Target, a PRC-barrel domain-containing protein from Actinomycetes: MSYLMELWDYRPDVYDRGQSLDLVGYHVQATDGKIGSVDEATYEVGESYIIVDTGPWIFGKKVMLPAQVITSIDPQERYVHVARTKAEIKDSPEFDEARFKEPEYRASLGDYYGRFPR

Starting design, a 78-residue minibinder: SLERTLQQIQFAQNVYRDRYQNGRIEEEDLRVILSQLQNIQQRIRSGEIQSVEEAKEQANQIIRQFEEEQKRKRRAQQ

Co-folded model of the target and the binder:
């Protein structure tokens, strides 16, 4: 369905007034608290995501978020706000640094985040 | 849709302009990536590329190649 393809695109309103955004290093804020900082951000059309280094929250782990879950970016404070709770992010398909580029992982993550879009 | 694809290509171009202004990519590299992506956009607008999947594939091949080249340059500077 077309929604899953939109899941991996940044929202148009996040991209405000032609400002460019290199998100690496930004703090990532879930609806109910801080989850970490952006380790990697990609910009491929229909395949965009961020990888978040969760630091002490999920010690030694990273999570991948499809670009569409980002609701706002604050360049002044260097924050990225996402439309999911910490529990929802923690329950997502586990990120594996060796396998995250495999299509199977991308599909499972898309199914997880795409069922109830916000 | 092809309109959404054009928007995402524009977003990538803006990211590369920001990297250039922050000194993270060289001017020649910026000119090349912007020109390559602009070519895809023009071919979409003219109707030469009519498939969303073809448009995405061609744009992403350019973006992936550029990102890999920049990664190699950064490692070589360490």
């Amino acid at each position: 369905m077309s929604y899953l393809m939109e899941l991996w695109d940044y929202r148009p309103d996040v991209y405000d007034r032609g400002q460019s955004l290199d998100l690496v290093g930004y703090h990532v804020q879930a609806t109910d608290g801080k989850i970490g900082s952006v380790d990697e951000a990609t910009y491929e059309v229909g395949e965009s995501y961020i990888i978040v280094d969760t630091g002490p929250w999920i010690f030694g782990k990273k999570v991948m978020l499809p670009a569409q879950v980002i609701t706002s970016i604050d360049p002044q404070e260097r924050y990225v706000h996402v439309a999911r709770t910490k529990a929802e992010i923690k329950d997502s398909p586990e990120f594996d640094e060796a396998r995250f580029k495999e299509p199977e992982y991308r599909a499972s993550l898309g199914d997880y985040y795409g069922r109830f879009p916000r | 849709s092809l309109e959404r694809t054009l928007q995402q290509i524009q977003f990538a171009q803006n990211v590369y302009r920001d990297r250039y202004q922050n000194g993270r990519i060289e001017e020649e590299d910026l000119r090349v990536i912007l020109s390559q992506l602009q070519n895809i956009q023009q071919r979409i607008r003219s109707g030469e590329i009519q498939s969303v999947e073809e448009a995405k594939e061609q744009a992403n091949q350019i973006i992936r190649q550029f990102e890999e080249e920049q990664k190699r340059k950064r490692r070589a500077q360490q």

The target site consists mostly of loops. It combines aromatic and aliphatic residues (Tyr10, Tyr15, Leu21, Tyr43, Val45) with acidic ones (Asp9, Asp22, Glu44, Glu47). The binder meets it with helices 1 and 3 and the loop following helix 1.

Every structure and outcome here is a computed prediction, with no laboratory measurement behind it. Each mutant is made from and compared with the incumbent, the best design so far.

## Mutant 1: I63K

Binder Ile63, in helix 3, rests against target Glu44. What happens when lysine takes its place?

Result: Predicted affinity decreases, and the mutant cannot be placed reliably on the target. Although lysine offers an opposite charge, isoleucine may fit better against the nonpolar stem of the glutamate.

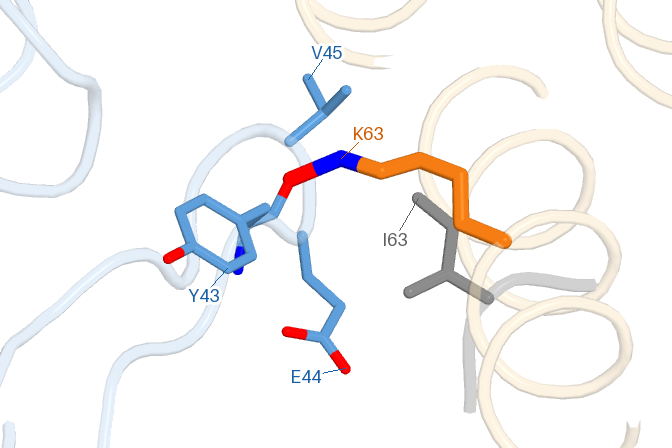
I63K beside target Tyr43, Glu44 and Val45, with the old side chain gray, the new one orange and target residues blue. The close-ups each come from a single predicted structure, whose polar contacts are dashed; the description keeps to bonds found in a majority of the models.

## Mutant 2: R4M, Q8V, F11V, D18Y

Along helix 1, binder Arg4 touches target Glu6, Gln8 meets target Asp9 and Val45, Phe11 lies against target Tyr10, Tyr15 and Tyr43, and Asp18 hydrogen-bonds to target Ser20. How does replacing all four play out?

Result: This is a poorer predicted binder, with no dependable binding mode. Lost polar contacts may contribute, but no single substitution can be blamed.

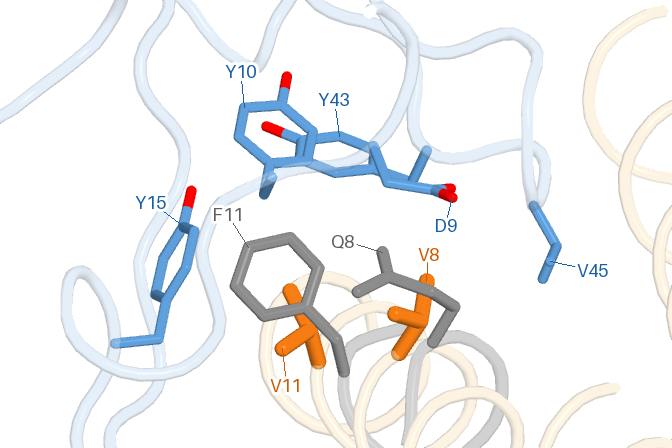
Q8V and F11V with target Asp9, Tyr10, Tyr15, Tyr43 and Val45.

## Mutant 3: F11T

What if the only change is a threonine for binder Phe11, whose ring contacts target Tyr10, Tyr15 and Tyr43?

Result: Predicted affinity is about the same, and the starting design remains the incumbent. Thr11 keeps only the contact with target Tyr15, which suggests that the ring is dispensable in this design.

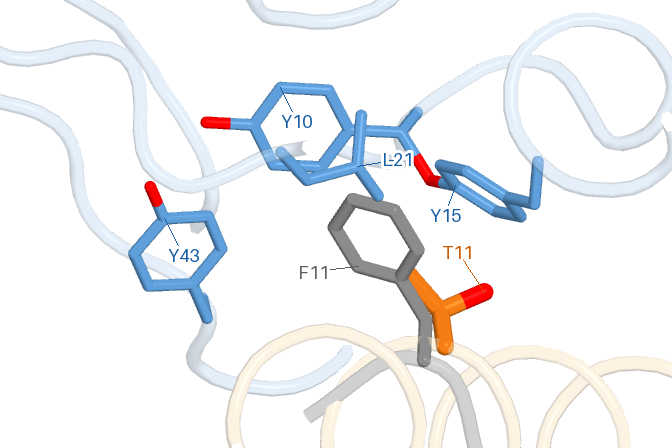
F11T among target Tyr10, Tyr15, Leu21 and Tyr43.

## Mutant 4: T5A, Q8L, Q10V, N60P

Binder Thr5 grazes target Val45, Gln8 meets target Asp9 and Val45, and Gln10 has no consistent partner. Binder Asn60 sits against target Glu44 and Val45, hydrogen-bonding to the latter's backbone. What do these substitutions do together?

Result: The modelled interface deteriorates, leaving the binder's position uncertain. Proline cannot make that hydrogen bond and may distort helix 3, though the other substitutions could also matter.

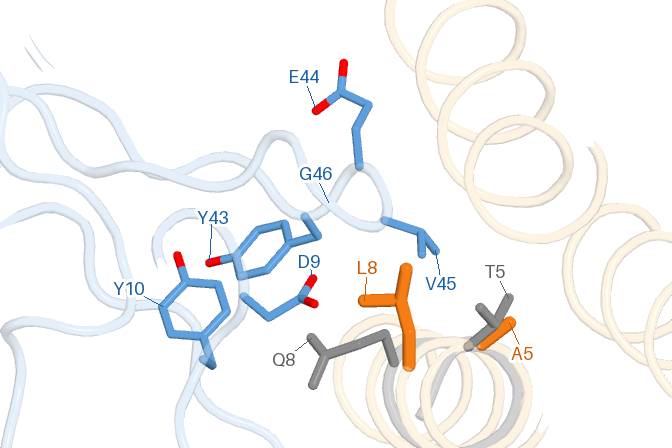
Q8L and T5A, overlaid on the incumbent's pose, near target Asp9, Tyr10 and Val45.

## Mutant 5: T5V

Binder Thr5, early in helix 1, only brushes target Val45. Does exchanging its hydroxyl for a methyl group matter?

Result: The mutant is a better predicted binder and becomes the incumbent. Val5 now packs against target Val45, probably because a fully nonpolar side chain of similar shape suits that hydrophobic neighbour.

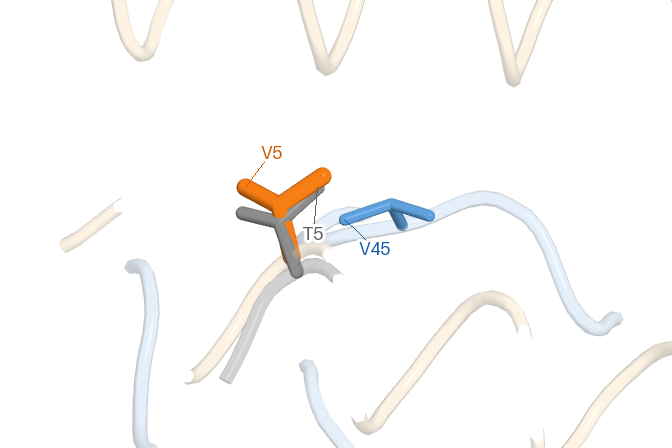
T5V next to target Val45.

## Mutant 6: K56R

From helix 3, binder Lys56 also leans on target Val45. How does arginine compare?

Result: The predicted effect is roughly neutral, so the incumbent stays. Arg56 makes the same contact, and either long side chain seems able to supply it.

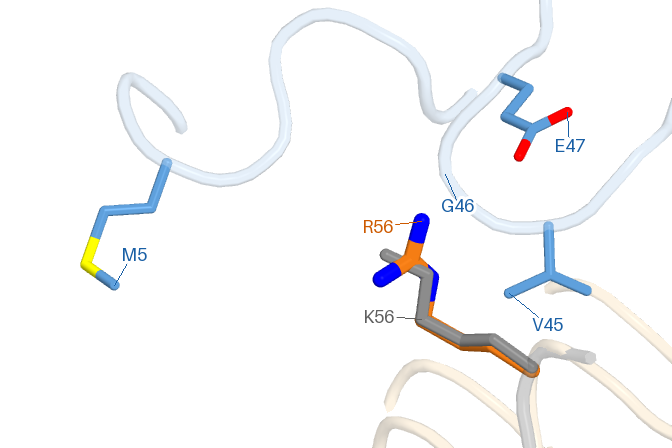
K56R with target Met5, Val45, Gly46 and Glu47.

## Mutant 7: A12Y, N14E, D18H, E67F

Binder Ala12 and Glu67 skim target Tyr43, binder Asn14 lightly touches target Tyr15 and Leu21, and binder Asp18 hydrogen-bonds to target Ser20. What comes of larger side chains at all four positions?

Result: Predicted affinity decreases sharply, and no credible pose emerges. Crowding around target Tyr43 is one possible cause, and losing the bond to Ser20 is another.

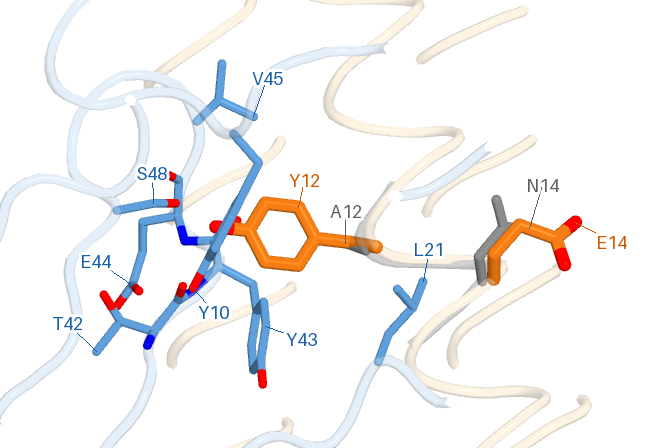
A12Y and N14E, overlaid on the incumbent's pose, near target Tyr10, Leu21 and Tyr43.

## Mutant 8: N60E

Binder Asn60 nestles against target Glu44 and Val45 and bonds to the Val45 backbone. What does glutamate do here?

Result: It is predicted to destabilize the complex greatly, and the binder has no well-defined placement. The likely reason is that glutamate lacks asparagine's hydrogen-bond donor and brings negative charge close to target Glu44 and Glu47.

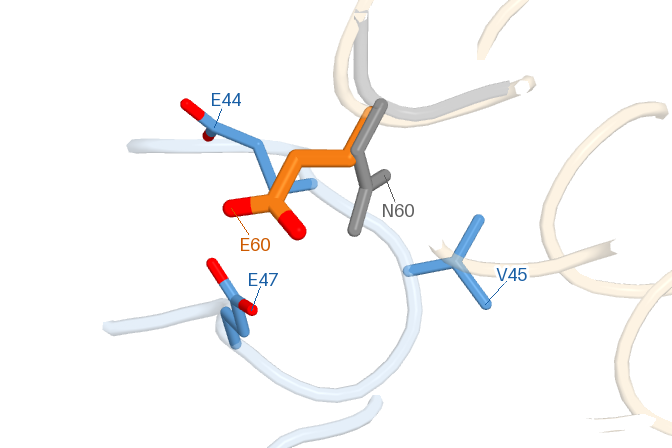
N60E, overlaid on the incumbent's pose, beside target Glu44, Val45 and Glu47.

## Mutant 9: Q13M, V15G, I25V, K56R

Binder Val15, in helix 1, presses on target Leu21 and Tyr43, and binder Lys56 on target Val45. The binder's Gln13 and loop residue Ile25 make no lasting target contact. How does this combination fare?

Result: The modelled interface improves greatly, and all four substitutions join T5V in the new incumbent. Gly15 hardly reaches target Leu21 and Tyr43, Arg56 stays on target Val45, and Met13 and Val25 still lack steady partners. Binder Ala12 and Tyr16 now pack against target Tyr43 while Phe11 leaves it, and binder Arg19 gains a hydrogen bond to the backbone of target Ala41.

Removing the valine side chain may let helix 1 settle more closely around target Tyr43. That remains an inference: K56R alone changes little, and the other three are not tested separately.

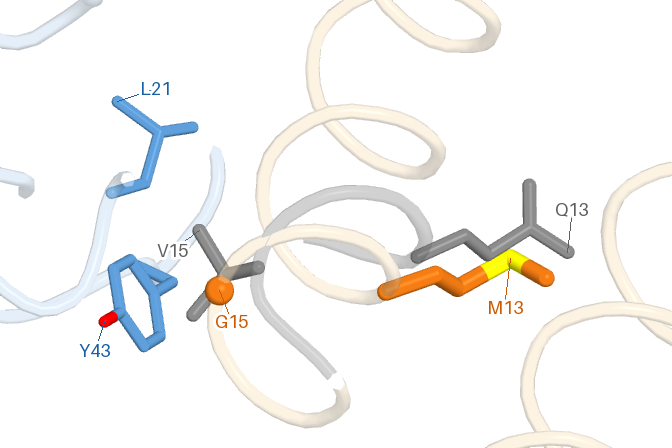
V15G and Q13M with target Leu21 and Tyr43.

## Mutant 10: N22K

Binder Asn22, at the end of helix 1, hydrogen-bonds to target Asp22. What follows from putting lysine opposite this acid?

Result: The predicted effect is strongly negative. Lys22 forms a salt bridge and a backbone hydrogen bond with target Asp22, but also approaches target Arg78. Although helix 1 gains contacts with target Tyr15 and Ser20, binder Asn14, Arg19 and Arg24 lose theirs with target Tyr15, Ala41 and Val24, respectively. Charge repulsion and this rearrangement may outweigh the new bonds.

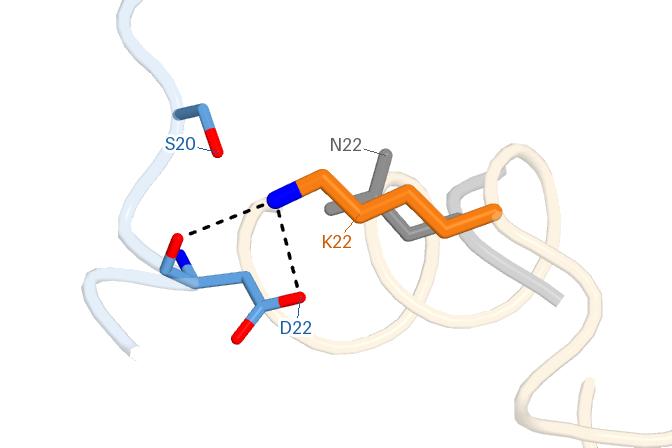
N22K near target Ser20 and Asp22.

## Mutant 11: R19K, N60S, R64K, K71Y

Binder Arg19 touches target Asp22 and Tyr43 and bonds to the Ala41 backbone, while binder Asn60 holds target Glu44 and Val45. Binder Arg64 forms a salt bridge with target Glu47, and binder Lys71 lies near target Lys101. What is the net effect of replacing them?

Result: The mutant is a much poorer predicted binder. Lys19 keeps the packing without the backbone bond, Ser60 scarcely reaches its partners, Lys64 trades the salt bridge for contact with target Glu44, and Tyr71 grazes target Glu97 and Lys101. Contacts also shift early in helix 1, where Val5 leaves target Val45. Similar side chains apparently miss the geometry of the original bonds, though their individual costs are unknown.

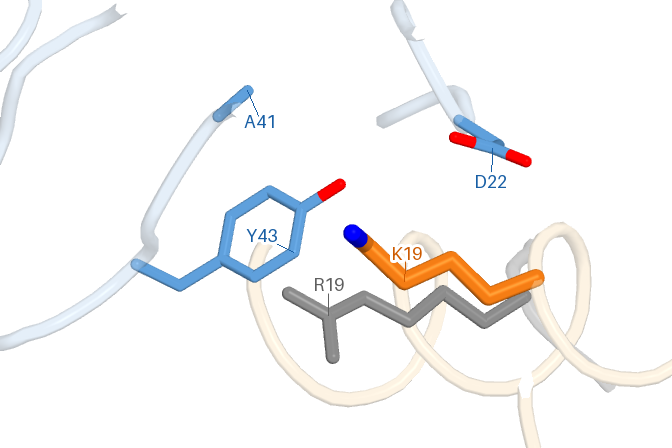
R19K with target Asp22, Ala41 and Tyr43.

## Mutant 12: V5I, R56K, I63R, K71R

Binder Val5 and Arg56 both contact target Val45, binder Ile63 meets target Glu44, and binder Lys71 neighbours target Lys101. How does the complex respond to these four substitutions?

Result: The modelled interface deteriorates severely, with no trustworthy pose. I63R is the largest chemical change and a reasonable suspect given I63K, but this mutant does not isolate it.

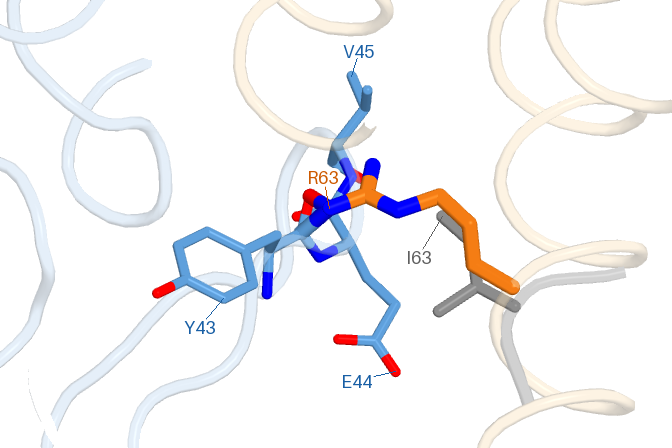
I63R beside target Tyr43, Glu44 and Val45.

## Mutant 13: R56Y

Binder Arg56 lies against target Val45. What does an aromatic ring do in its place?

Result: Predicted affinity decreases steeply. Tyr56 touches both target Met5 and Val45, yet binder Arg24 loses target Val24 and binder Glu68 loses a salt bridge to target Lys101. Since lysine and arginine perform alike, a flexible, positive side chain may suit this acidic neighbourhood better.

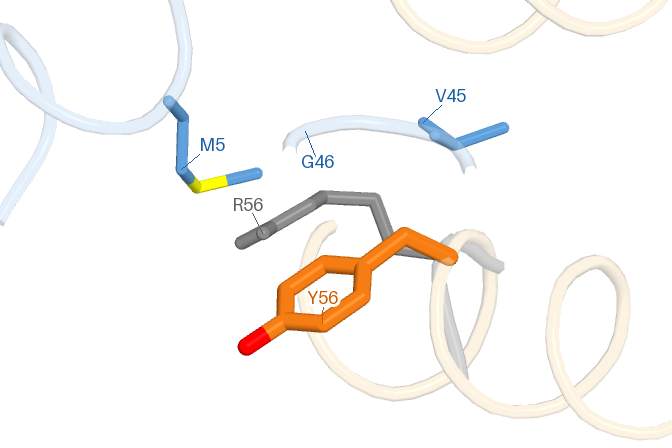
R56Y near target Met5, Val45 and Gly46.

## Mutant 14: A12Y, Y16M, R19M, N60Y

Binder Ala12, Tyr16 and Arg19 all contact target Tyr43. Binder Arg19 and Asn60 bond to the target backbone at Ala41 and Val45, respectively. What happens when all four change?

Result: The set is predicted to destabilize the complex substantially, and its arrangement becomes uncertain. Lost backbone bonds and crowding by the new tyrosines are both plausible causes.

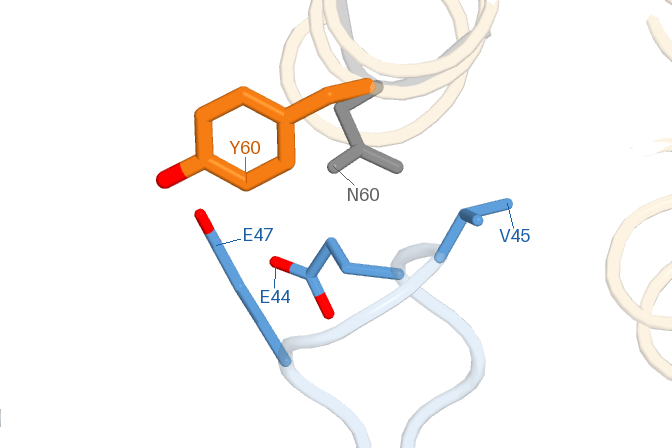
N60Y, overlaid on the incumbent's pose, with target Glu44, Val45 and Glu47.

## Mutant 15: I63R

Binder Ile63 still rests on target Glu44. How does arginine fare as the sole substitution?

Result: This is a far poorer predicted binder, lacking a reliable pose. I63R could therefore account for mutant 12 by itself. Together with I63K, it suggests that compact nonpolar packing matters more here than charge pairing.

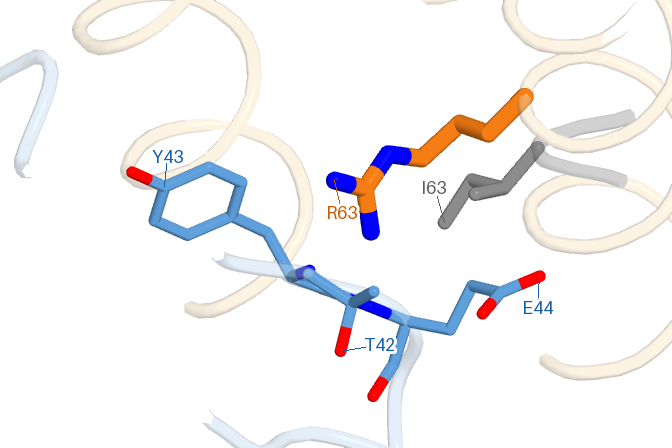
I63R with target Thr42, Tyr43 and Glu44.

## Mutant 16: A12E

The methyl group of binder Ala12 sits against target Tyr43. What if glutamate replaces it?

Result: The predicted effect is large and negative, and no binding mode is well supported. There is probably little room for a longer, charged side chain, which fits the outcomes of both mutants containing A12Y.

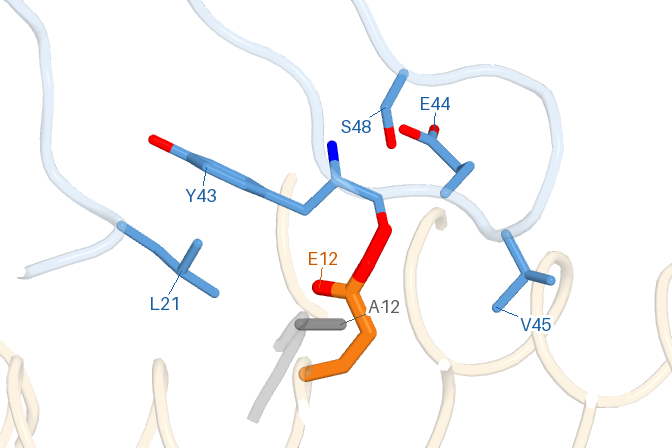
A12E near target Leu21, Tyr43, Glu44 and Val45.

## Mutant 17: D18E

Binder Asp18 now touches target Ser20 and Asp22 and hydrogen-bonds to the backbone of target Leu21. Does one extra methylene group make a difference?

Result: The modelled interface deteriorates markedly. Glu18 retains only the contact with target Asp22. With charge unchanged, the shorter reach of aspartate seems to be what positions the backbone bond.

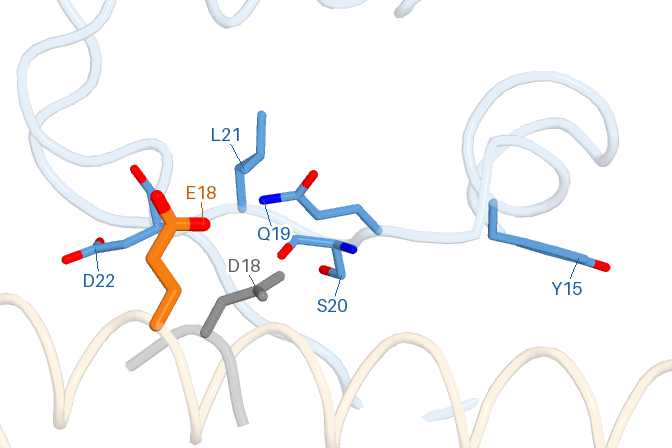
D18E alongside target Ser20, Leu21 and Asp22.

## Mutant 18: R24M

Binder Arg24, in the loop, forms a salt bridge with target Asp22 and lies against target Val24. How does uncharged methionine compare?

Result: A large decrease in predicted affinity follows. Met24 only grazes target Asp22. Elsewhere, binder Arg56 gains a salt bridge to target Glu47, while binder Glu68 loses its bridge to target Lys101. The loop's charge pair probably helps anchor this edge of the interface.

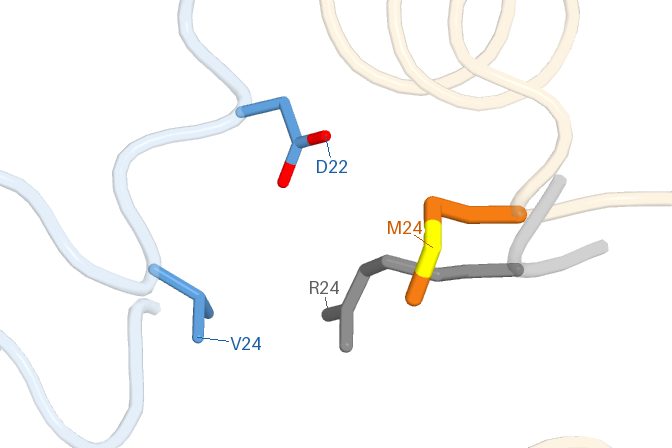
R24M with target Asp22 and Val24.

## What the predictions favor

The best design overall is mutant 9, which carries T5V, Q13M, V15G, I25V and K56R. It is a far better predicted binder than the starting design, and its interface is modelled with confidence.

Final sequence: SLERVLQQIQFAMNGYRDRYQNGRVEEEDLRVILSQLQNIQQRIRSGEIQSVEEAREQANQIIRQFEEEQKRKRRAQQ

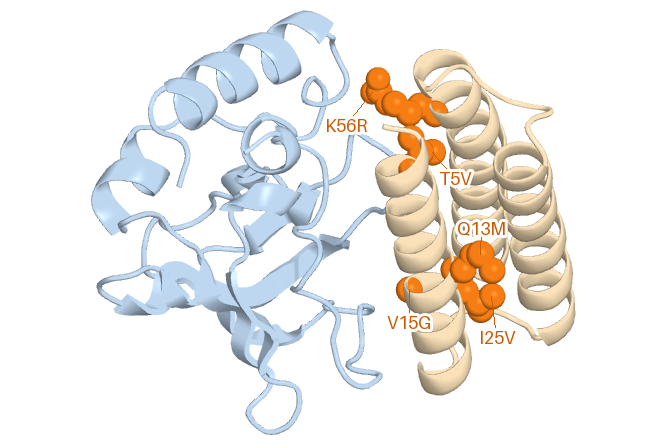
The whole final complex, with the target pale blue, the binder pale orange and side chains that differ from the start as orange spheres.

On binder helix 1, the predictions favor a nonpolar valine at position 5 against target Val45 and a small alanine at 12 against target Tyr43. Gly15, Tyr16 and Arg19 complete the fit around that tyrosine, although the evidence for them comes from combined substitutions. Binder Phe11 makes broad contact, yet threonine is tolerated there in the starting design.

The favored polar contacts are specific: binder Asp18 and Asn60 bond to the target backbone, while binder Asn22 and Arg24 engage target Asp22. Helix 3 does best with a long, positive side chain at 56 and isoleucine at 63. Its Arg64 and Glu68 pair with target Glu47 and Lys101, though neither is tested alone.

The predictions argue against bulk or charge at binder position 12, a longer acid at 18, lysine at 22, methionine at 24, tyrosine at 56, glutamate at 60 and positive residues at 63. An acidic target residue nearby is not enough reason to add a positive charge, because the side chain must also fit the space and preserve the bonds around it.